The target is a cyanovirin-N domain-containing protein from leotiomyceta.

Target sequence: MKLNTIMLLPAFATAIHAWTLVLGGQVFDGKGNRGCSRVTANAGSRLDWDRAILSSCCVHLYSDAGCSKQNGYSCSDWEKNLGQNVRAFKVTDC

Starting minibinder sequence: MKITLTKEQAEAIAKAFLGVLDESRKKVNKKIKEVVKENLGIELTSGKFEWMIDDDGNYNFSFTSNNIEIIAYISSDDPNKYDITVKKLA

The predicted pose of the binder on its target:
């Protein structure tokens, strides 16, 4: 497929400002901070965090649904198998 | 190339990583740059920081800047049990 550069700039700019998070086979996305958000992801499952390219968003992982027992953190693109169960996440510093 | 650390240098780095577990990106970079400059004489720029608790219950820290990689394994049950590696990547 050939792409015309000018026609794709708006879509590219949107992707640049939006983060995505894959946890427990579920996909989340957003353009800014996100408060305590529940998820069910088991130890050994795949984590894929793509932070917004033009922002400094960080993802925080929690073992409890109330976001009180943090067990992971990254302010960079991050692909890893979970070492522990994750029951919630936050996105900060966008 | 691996950089050999004294006990005091490794302890200072481990303490710094434990002190920034839930801090903002700016505060993390400030603290790690300070501890590395003070203990190793290396001036880092802002870098990539991440950590996760692994299936053995250890914190796995990674900080990468200026072709310097710092990896820390620190027991979540005993913060005095740690293994810090500092490596020049090129």
């Amino acid at each position: 497929m050939k792409l015309n550069t000018i026609m794709l700039l708006p879509a590219f700019a949107t992707a640049i400002h939006a983060w995505t998070l894959v946890l427990g086979g579920q996909v989340f996305d957003g353009k800014g901070n996100r408060g305590c958000s529940r998820v069910t992801a088991n130890a050994g499952s795949r984590l894929d965090w793509d932070r917004a390219i033009l922002s400094s968003c960080c993802v925080h992982l929690y073992s409890d649904a109330g976001c009180s027992k943090q067990n992971g953190y990254s302010c960079s693109d991050w692909e890893k198998n979970l070492g522990q169960n994750v029951r919630a996440f936050k996105v900060t510093d966008c | 190339m691996k950089i050999t650390l004294t006990k005091e240098q490794a302890e200072a780095i481990a303490k710094a990583f434990l002190g920034v577990l839930d801090e903002s990106r700016k505060k993390v970079n400030k603290k790690i740059k300070e501890v590395v400059k003070e203990n190793l004489g290396i001036e880092l720029t802002s870098g990539k920081f991440e950590w996760m608790i692994d299936d053995d219950g250890n914190y796995n820290f990674s900080f990468t800047s200026n072709n310097i990689e710092i990896i820390a394994y620190i027991s979540s049950d005993d913060p005095n049990k740690y293994d810090i590696t500092v490596k020049k990547l090129a």

All structures and effects on binding described here are computed predictions, not laboratory measurements.

## Mutant 1

Compared with the starting design, which serves as the template, Leu21Ile+Asp54Ser is predicted to bind about equally well. Binder loop residue 21 hydrogen-bonds to target Gln70 through its backbone, and isoleucine preserves that bond. In the binder's first strand, Asp54 has a backbone hydrogen bond to target Gln84, whereas serine only grazes it and Gly83. New hydrogen bonds from binder Asp22 to target Gln70 and binder Arg25 to target Ser56 may compensate. The template is unchanged.

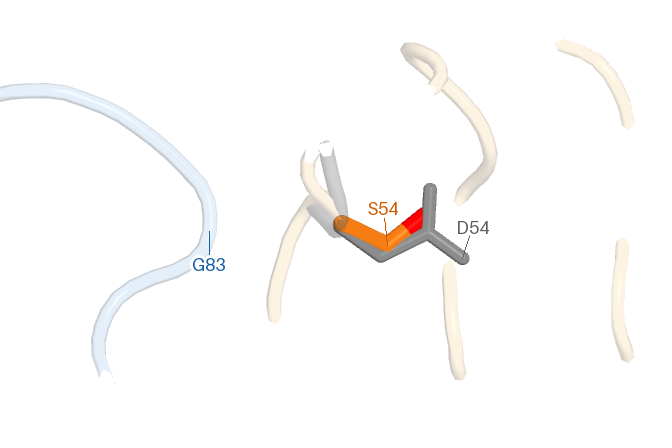
Asp54Ser near target Gly83, with the old side chain in gray, the new one in orange and the target in blue. Throughout, dashed lines are the polar contacts of just the one model drawn; the text goes by what most predictions agree on, which may be fewer bonds.

## Mutant 2

Met52Leu+Asp54Ser is predicted to destabilize the complex severely. Met52, in the binder's first strand, normally lies against target Trp78, Lys80 and Leu82, but the mutant yields no reliable binding arrangement whose contacts could be compared. Since Ser54 is tolerated in mutant 1, suspicion falls on replacing flexible methionine with branched leucine, although the combination may be responsible.

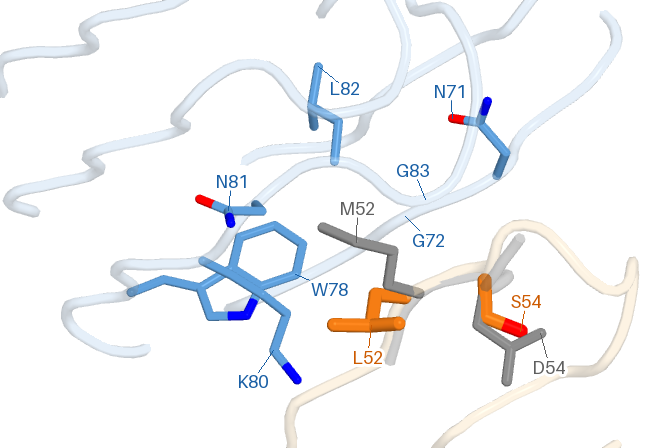
Met52Leu+Asp54Ser overlaid on the template's pose, near target Trp78, Lys80, Leu82 and Gly83.

## Mutant 3

The modelled interaction between the target and the Val20Asp mutant suffers. Position 20, in the binder's first helix, makes no lasting target contact with either side chain. Elsewhere, binder Glu50 gains a hydrogen bond to target Ser74 and loses its packing against Trp78. These shifts do not clearly explain the result. Aspartate is charged and a poor helix former, so it may disturb the binder's own fold.

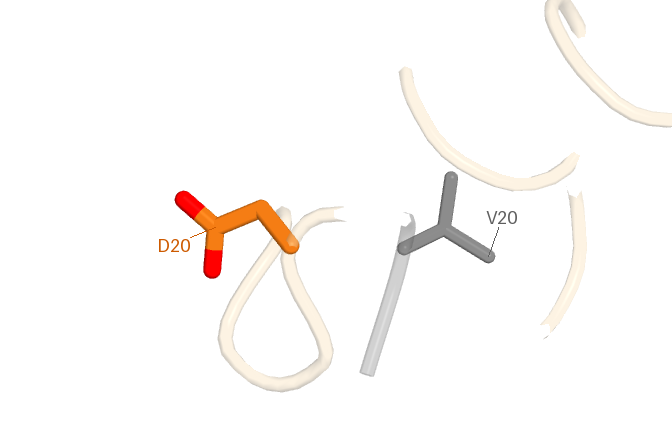
Val20Asp, with the old binder overlaid on the new pose and no target residue close enough to show.

## Mutant 4

Against the template, Arg25Gln+Met52Leu is predicted to bind less well. Arg25, in the binder's second helix, rests on target Ser56 and Cys75, close to the like-charged target Arg51. Glutamine removes that potential repulsion and hydrogen-bonds to target Tyr73, keeping the Cys75 contact but not Ser56. Leu52 retains target Trp78 and Lys80 but loses Leu82. Both Leu52 mutants fare poorly, suggesting that methionine's reach matters, though neither isolates it.

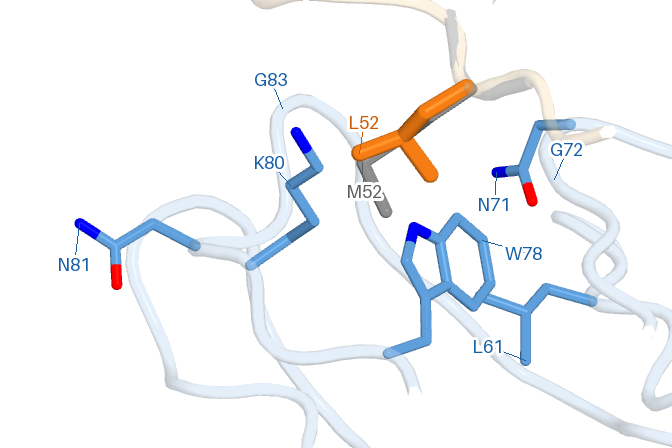
Met52Leu among target Leu61, Asn71, Trp78 and Lys80.

## Mutant 5

Glu50Gln+Asn60Asp stabilizes the predicted complex. Glu50, in the binder's first strand, packs against target Ser74 and Trp78. Glutamine keeps this packing and adds hydrogen bonds to Ser74 and the backbone of target Asp77, plausibly because its amide can donate as well as accept them. In the binder's second strand, Asn60 has no persistent target contact, while aspartate forms a salt bridge with target Lys80. Binder Leu21 loses its backbone bond to target Gln70. Either substitution could supply the gain, and both enter the template.

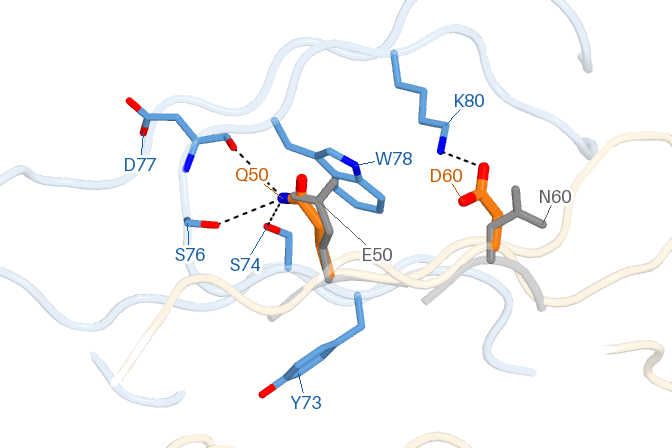
Glu50Gln+Asn60Asp with target Ser74, Asp77, Trp78 and Lys80.

## Mutant 6

The interaction between the target and the Trp51Phe mutant is predicted to benefit. Like tryptophan, phenylalanine in the binder's first strand covers target Gln70, Asn71, Gly72 and Tyr73 and pairs backbone to backbone with Tyr73. Binder Asp22 now packs against and hydrogen-bonds to target Tyr62, and adds a backbone bond to Gln70. Binder Lys48 leaves target Ser76, and binder Gln50 loses its bond to target Asp77. The smaller ring may let the Asp22 loop settle more favorably. Phe51 is carried forward.

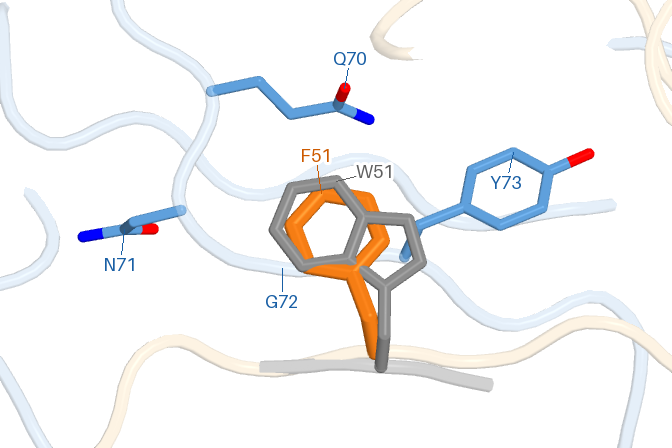
Trp51Phe over target Gln70, Asn71, Gly72 and Tyr73.

## Mutant 7

Relative to the template, Glu23Ile+Gln50Ser has much weaker predicted binding. Binder loop residue Glu23 only brushes target His60 and Tyr73, and isoleucine makes no consistent contact. Ser50 still touches target Ser74 but lacks glutamine's hydrogen bond to it and its packing against Trp78, probably because serine is too short. Neighboring binder Asp22 also loses its hold on target Tyr62 and Gln70, so the damage may arise at both sites.

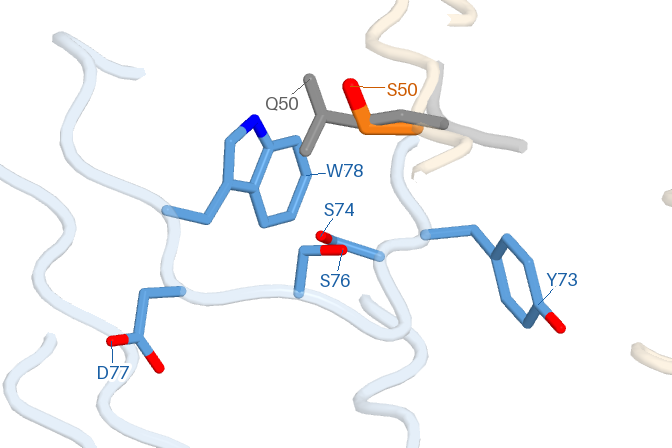
Gln50Ser beside target Ser74, Asp77 and Trp78.

## Mutant 8

Val20Asp, made in the current template, greatly destabilizes the modelled complex. Again, neither side chain engages the target steadily. Binder Leu21 regains its backbone bond to target Gln70, but binder Asp22 loses its own, along with its packing against target Tyr62. The backbone bond from binder Asp54 to target Gln84 also disappears. The effect appears indirect, perhaps passing from the helix into the adjoining loop.

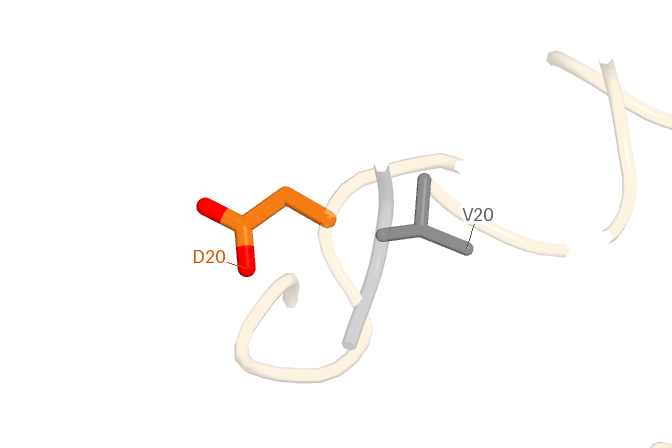
Val20Asp, with no target residue near enough to be drawn.

## Mutant 9

The predicted interaction between the target and the Gly19Ser mutant is essentially unaffected. Neither residue at this position in the binder's first helix maintains a target contact. Binder Gln50 recovers its hydrogen bond to the backbone of target Asp77, without evident benefit. The helix seems to have room for a small polar side chain here, and the template keeps glycine.

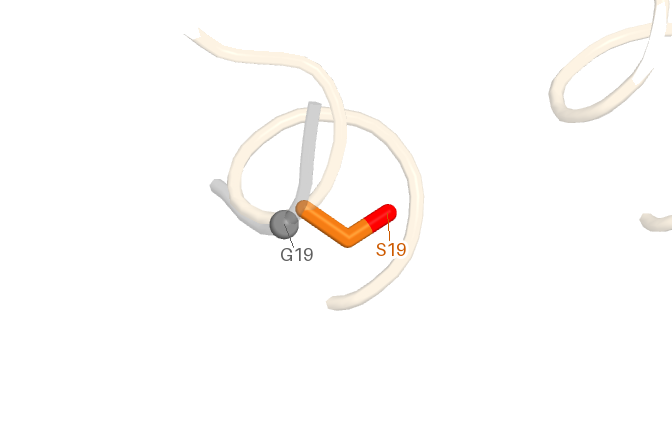
Gly19Ser, with no target residue within drawing distance.

## Mutant 10

Compared with the template, Lys31Ile+Phe49Leu is predicted to bind better. Position 31, in the binder's second helix, has no stable target contact before or after. In the first strand, Leu49 packs against target Tyr73 as phenylalanine does, so an aromatic ring seems unnecessary. Binder Gln50 gains a hydrogen bond to target Trp78, although binder Lys48 now approaches the like-charged target Arg51. The new bond may contribute, but the substitutions' separate effects are unknown. Both join the template.

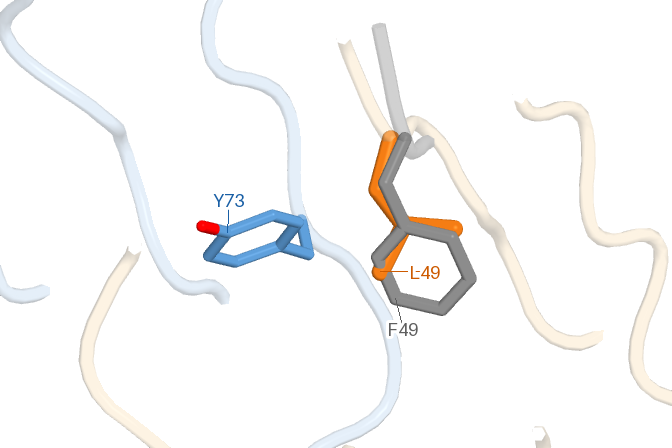
Phe49Leu against target Tyr73.

## Mutant 11

Val20Asp in this updated template is predicted to destabilize the complex sharply. Aspartate just grazes target Gln70, where valine has no regular contact, and binder Asp22 loses its interactions with target Tyr62 and Gln70. A backbone bond from binder Asp55 to target Gly83 and a renewed salt bridge from binder Asp60 to target Lys80 fail to compensate. The penalty in every background suggests that valine supports the binder's structure.

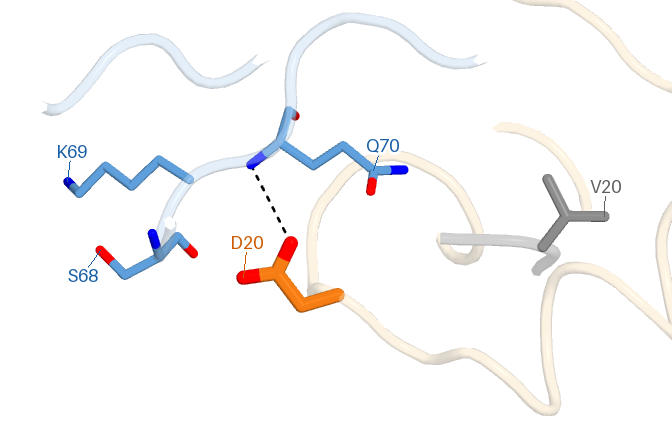
Val20Asp near target Ser68, Lys69 and Gln70, with the old binder overlaid on the new pose.

## Mutant 12

The computed interaction between the target and the Phe51Leu+Asp55Ser mutant suffers badly. Leu51 preserves backbone pairing with target Tyr73 but gives up phenylalanine's packing across Gln70 to Tyr73. In a binder loop, Ser55 forms a backbone bond with target Gly83, which aspartate hardly reaches. Binder Gln50 loses its bond to target Trp78. The lost packing is the likelier cause: target Gly72 has no side chain, and a flat ring may cover this stretch better than leucine can.

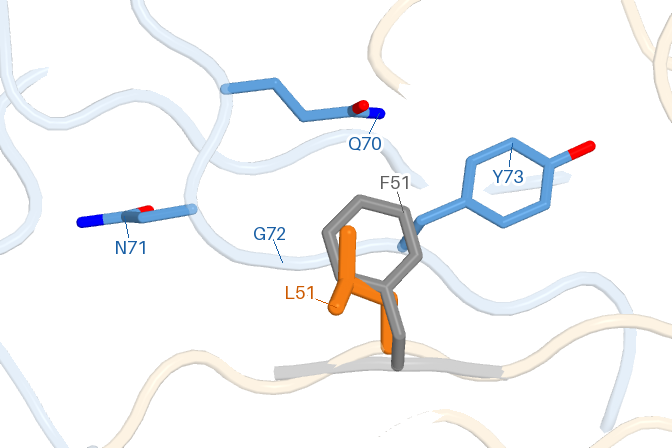
Phe51Leu over target Gln70, Asn71, Gly72 and Tyr73.

## Mutant 13

Against the template, Arg25Lys+Gln50Tyr is predicted to bind far less well. In this template, binder Arg25 packs against target Cys58, Cys75 and Asp93 and hydrogen-bonds to the backbones of Ser56 and Asp93. Lysine keeps the packing and a bond from its own backbone to Asp93, but loses those made by arginine's branched guanidinium group. Binder Tyr50 touches only target Ser74, giving up the Trp78 packing and the hydrogen bonds to both residues. Retaining charge or adding bulk seems no replacement for well-placed polar groups, though either substitution could dominate.

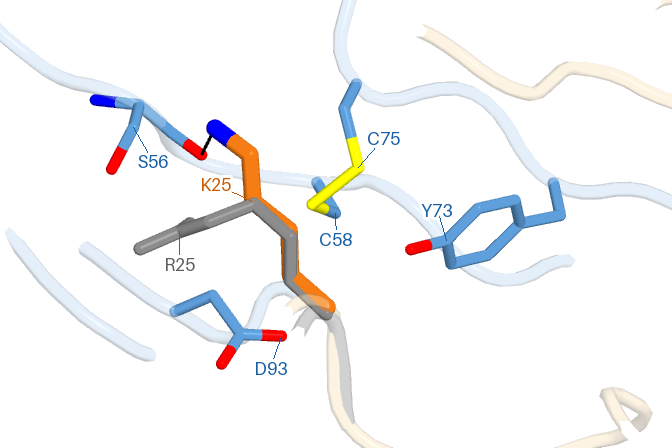
Arg25Lys with target Ser56, Cys58, Cys75 and Asp93.

## Mutant 14

Asp22Glu+Glu23Arg strongly destabilizes the predicted complex. Binder Glu22 keeps the backbone bond to target Gln70 but loses aspartate's packing and hydrogen bond with Tyr62, perhaps because the extra methylene misplaces the carboxylate. Arg23 lacks even glutamate's faint contact with target His60 and Tyr73. Binder Arg25 also loses its backbone bond to target Asp93. The salt bridge between binder Asp60 and target Lys80 reappears without rescuing the mutant.

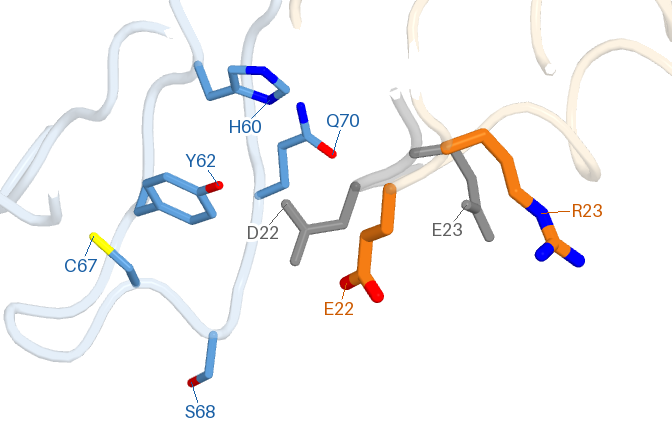
Asp22Glu+Glu23Arg near target His60, Tyr62 and Gln70.

## Mutant 15

The interaction between the target and the Glu23Met+Arg25Tyr mutant is expected to suffer heavily. Binder Met23 makes no sustained target contact. Binder Tyr25 abandons arginine's site around target Ser56, Cys58, Cys75 and Asp93, packing instead against His60, Gln70 and Tyr73 and hydrogen-bonding to Gln70. Binder Asp22 loses target Tyr62 and Gln70, possibly displaced by the ring. Binder Asp60 again pairs with target Lys80, but the new contacts appear a poor exchange for the old.

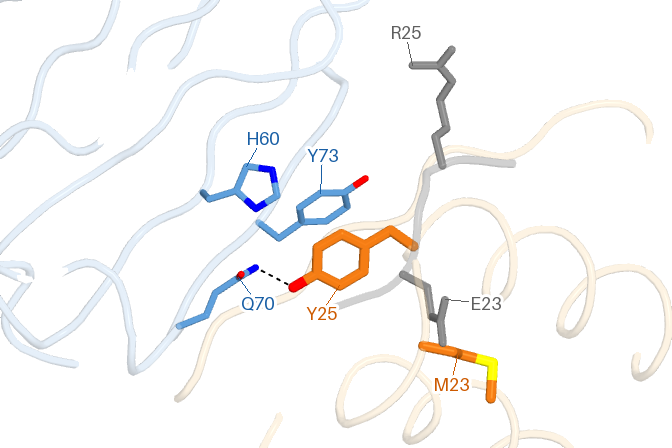
Glu23Met+Arg25Tyr near target His60, Gln70 and Tyr73, with the old binder overlaid on the new pose.

## Mutant 16

Relative to the template, Leu49Glu+Phe51Tyr is far worse in predicted binding. Both binder positions normally pack against target Tyr73, with Phe51 also covering Gln70 to Gly72. The mutant cannot be placed reliably on the target, so its contacts offer no explanation. Burying a carboxylate at position 49 could be costly, as could an unpartnered hydroxyl at 51, but neither is tested alone.

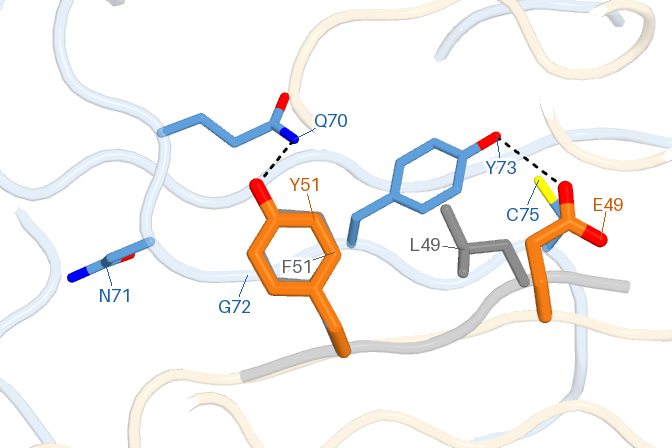
Leu49Glu+Phe51Tyr near target Gln70, Asn71, Gly72, Tyr73 and Cys75.

## What the target favors

The best design is mutant 10, carrying Lys31Ile+Phe49Leu+Glu50Gln+Trp51Phe+Asn60Asp. It is predicted to bind far better than the starting design, through a confidently modelled interface.

Final sequence: MKITLTKEQAEAIAKAFLGVLDESRKKVNKIIKEVVKENLGIELTSGKLQFMIDDDGNYDFSFTSNNIEIIAYISSDDPNKYDITVKKLA

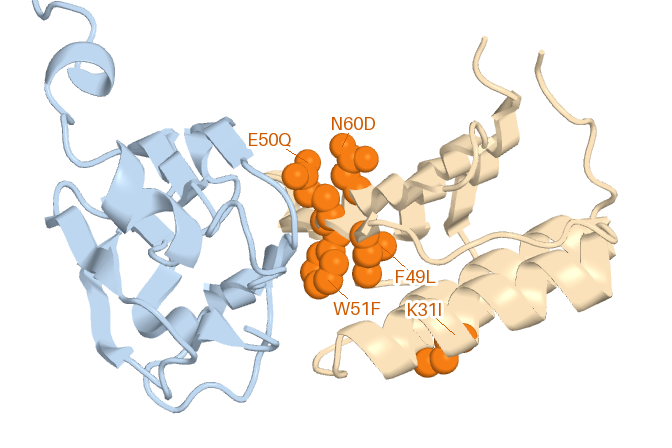
The final complex, with the target in pale blue, the binder in pale orange and the substituted side chains as orange spheres.

The predictions favor a binder strand that pairs with the target's edge, through the backbones of binder Phe51 with target Tyr73 and binder Ile53 with target Asn71. Along this strand, they favor a hydrophobic residue at 49 against target Tyr73, glutamine at 50 to bond with target Ser74 and Trp78, and phenylalanine over tryptophan at 51. Methionine at 52 spans target Trp78, Lys80 and Leu82.

Beside the strand, the models favor binder Asp22 against target Tyr62 and Gln70, and binder Arg25 reaching target Ser56 and Asp93. The salt bridge from binder Asp60 comes and goes, and is not a steady feature of the final interface.

The clearest substitution to avoid is aspartate at binder position 20, despite that position's lack of steady target contact. With less certainty, because they are tested only in pairs, the predictions also disfavor lengthening Asp22, replacing Glu23 or Arg25, glutamate at 49, serine or tyrosine at 50, leucine or tyrosine at 51, and leucine at 52.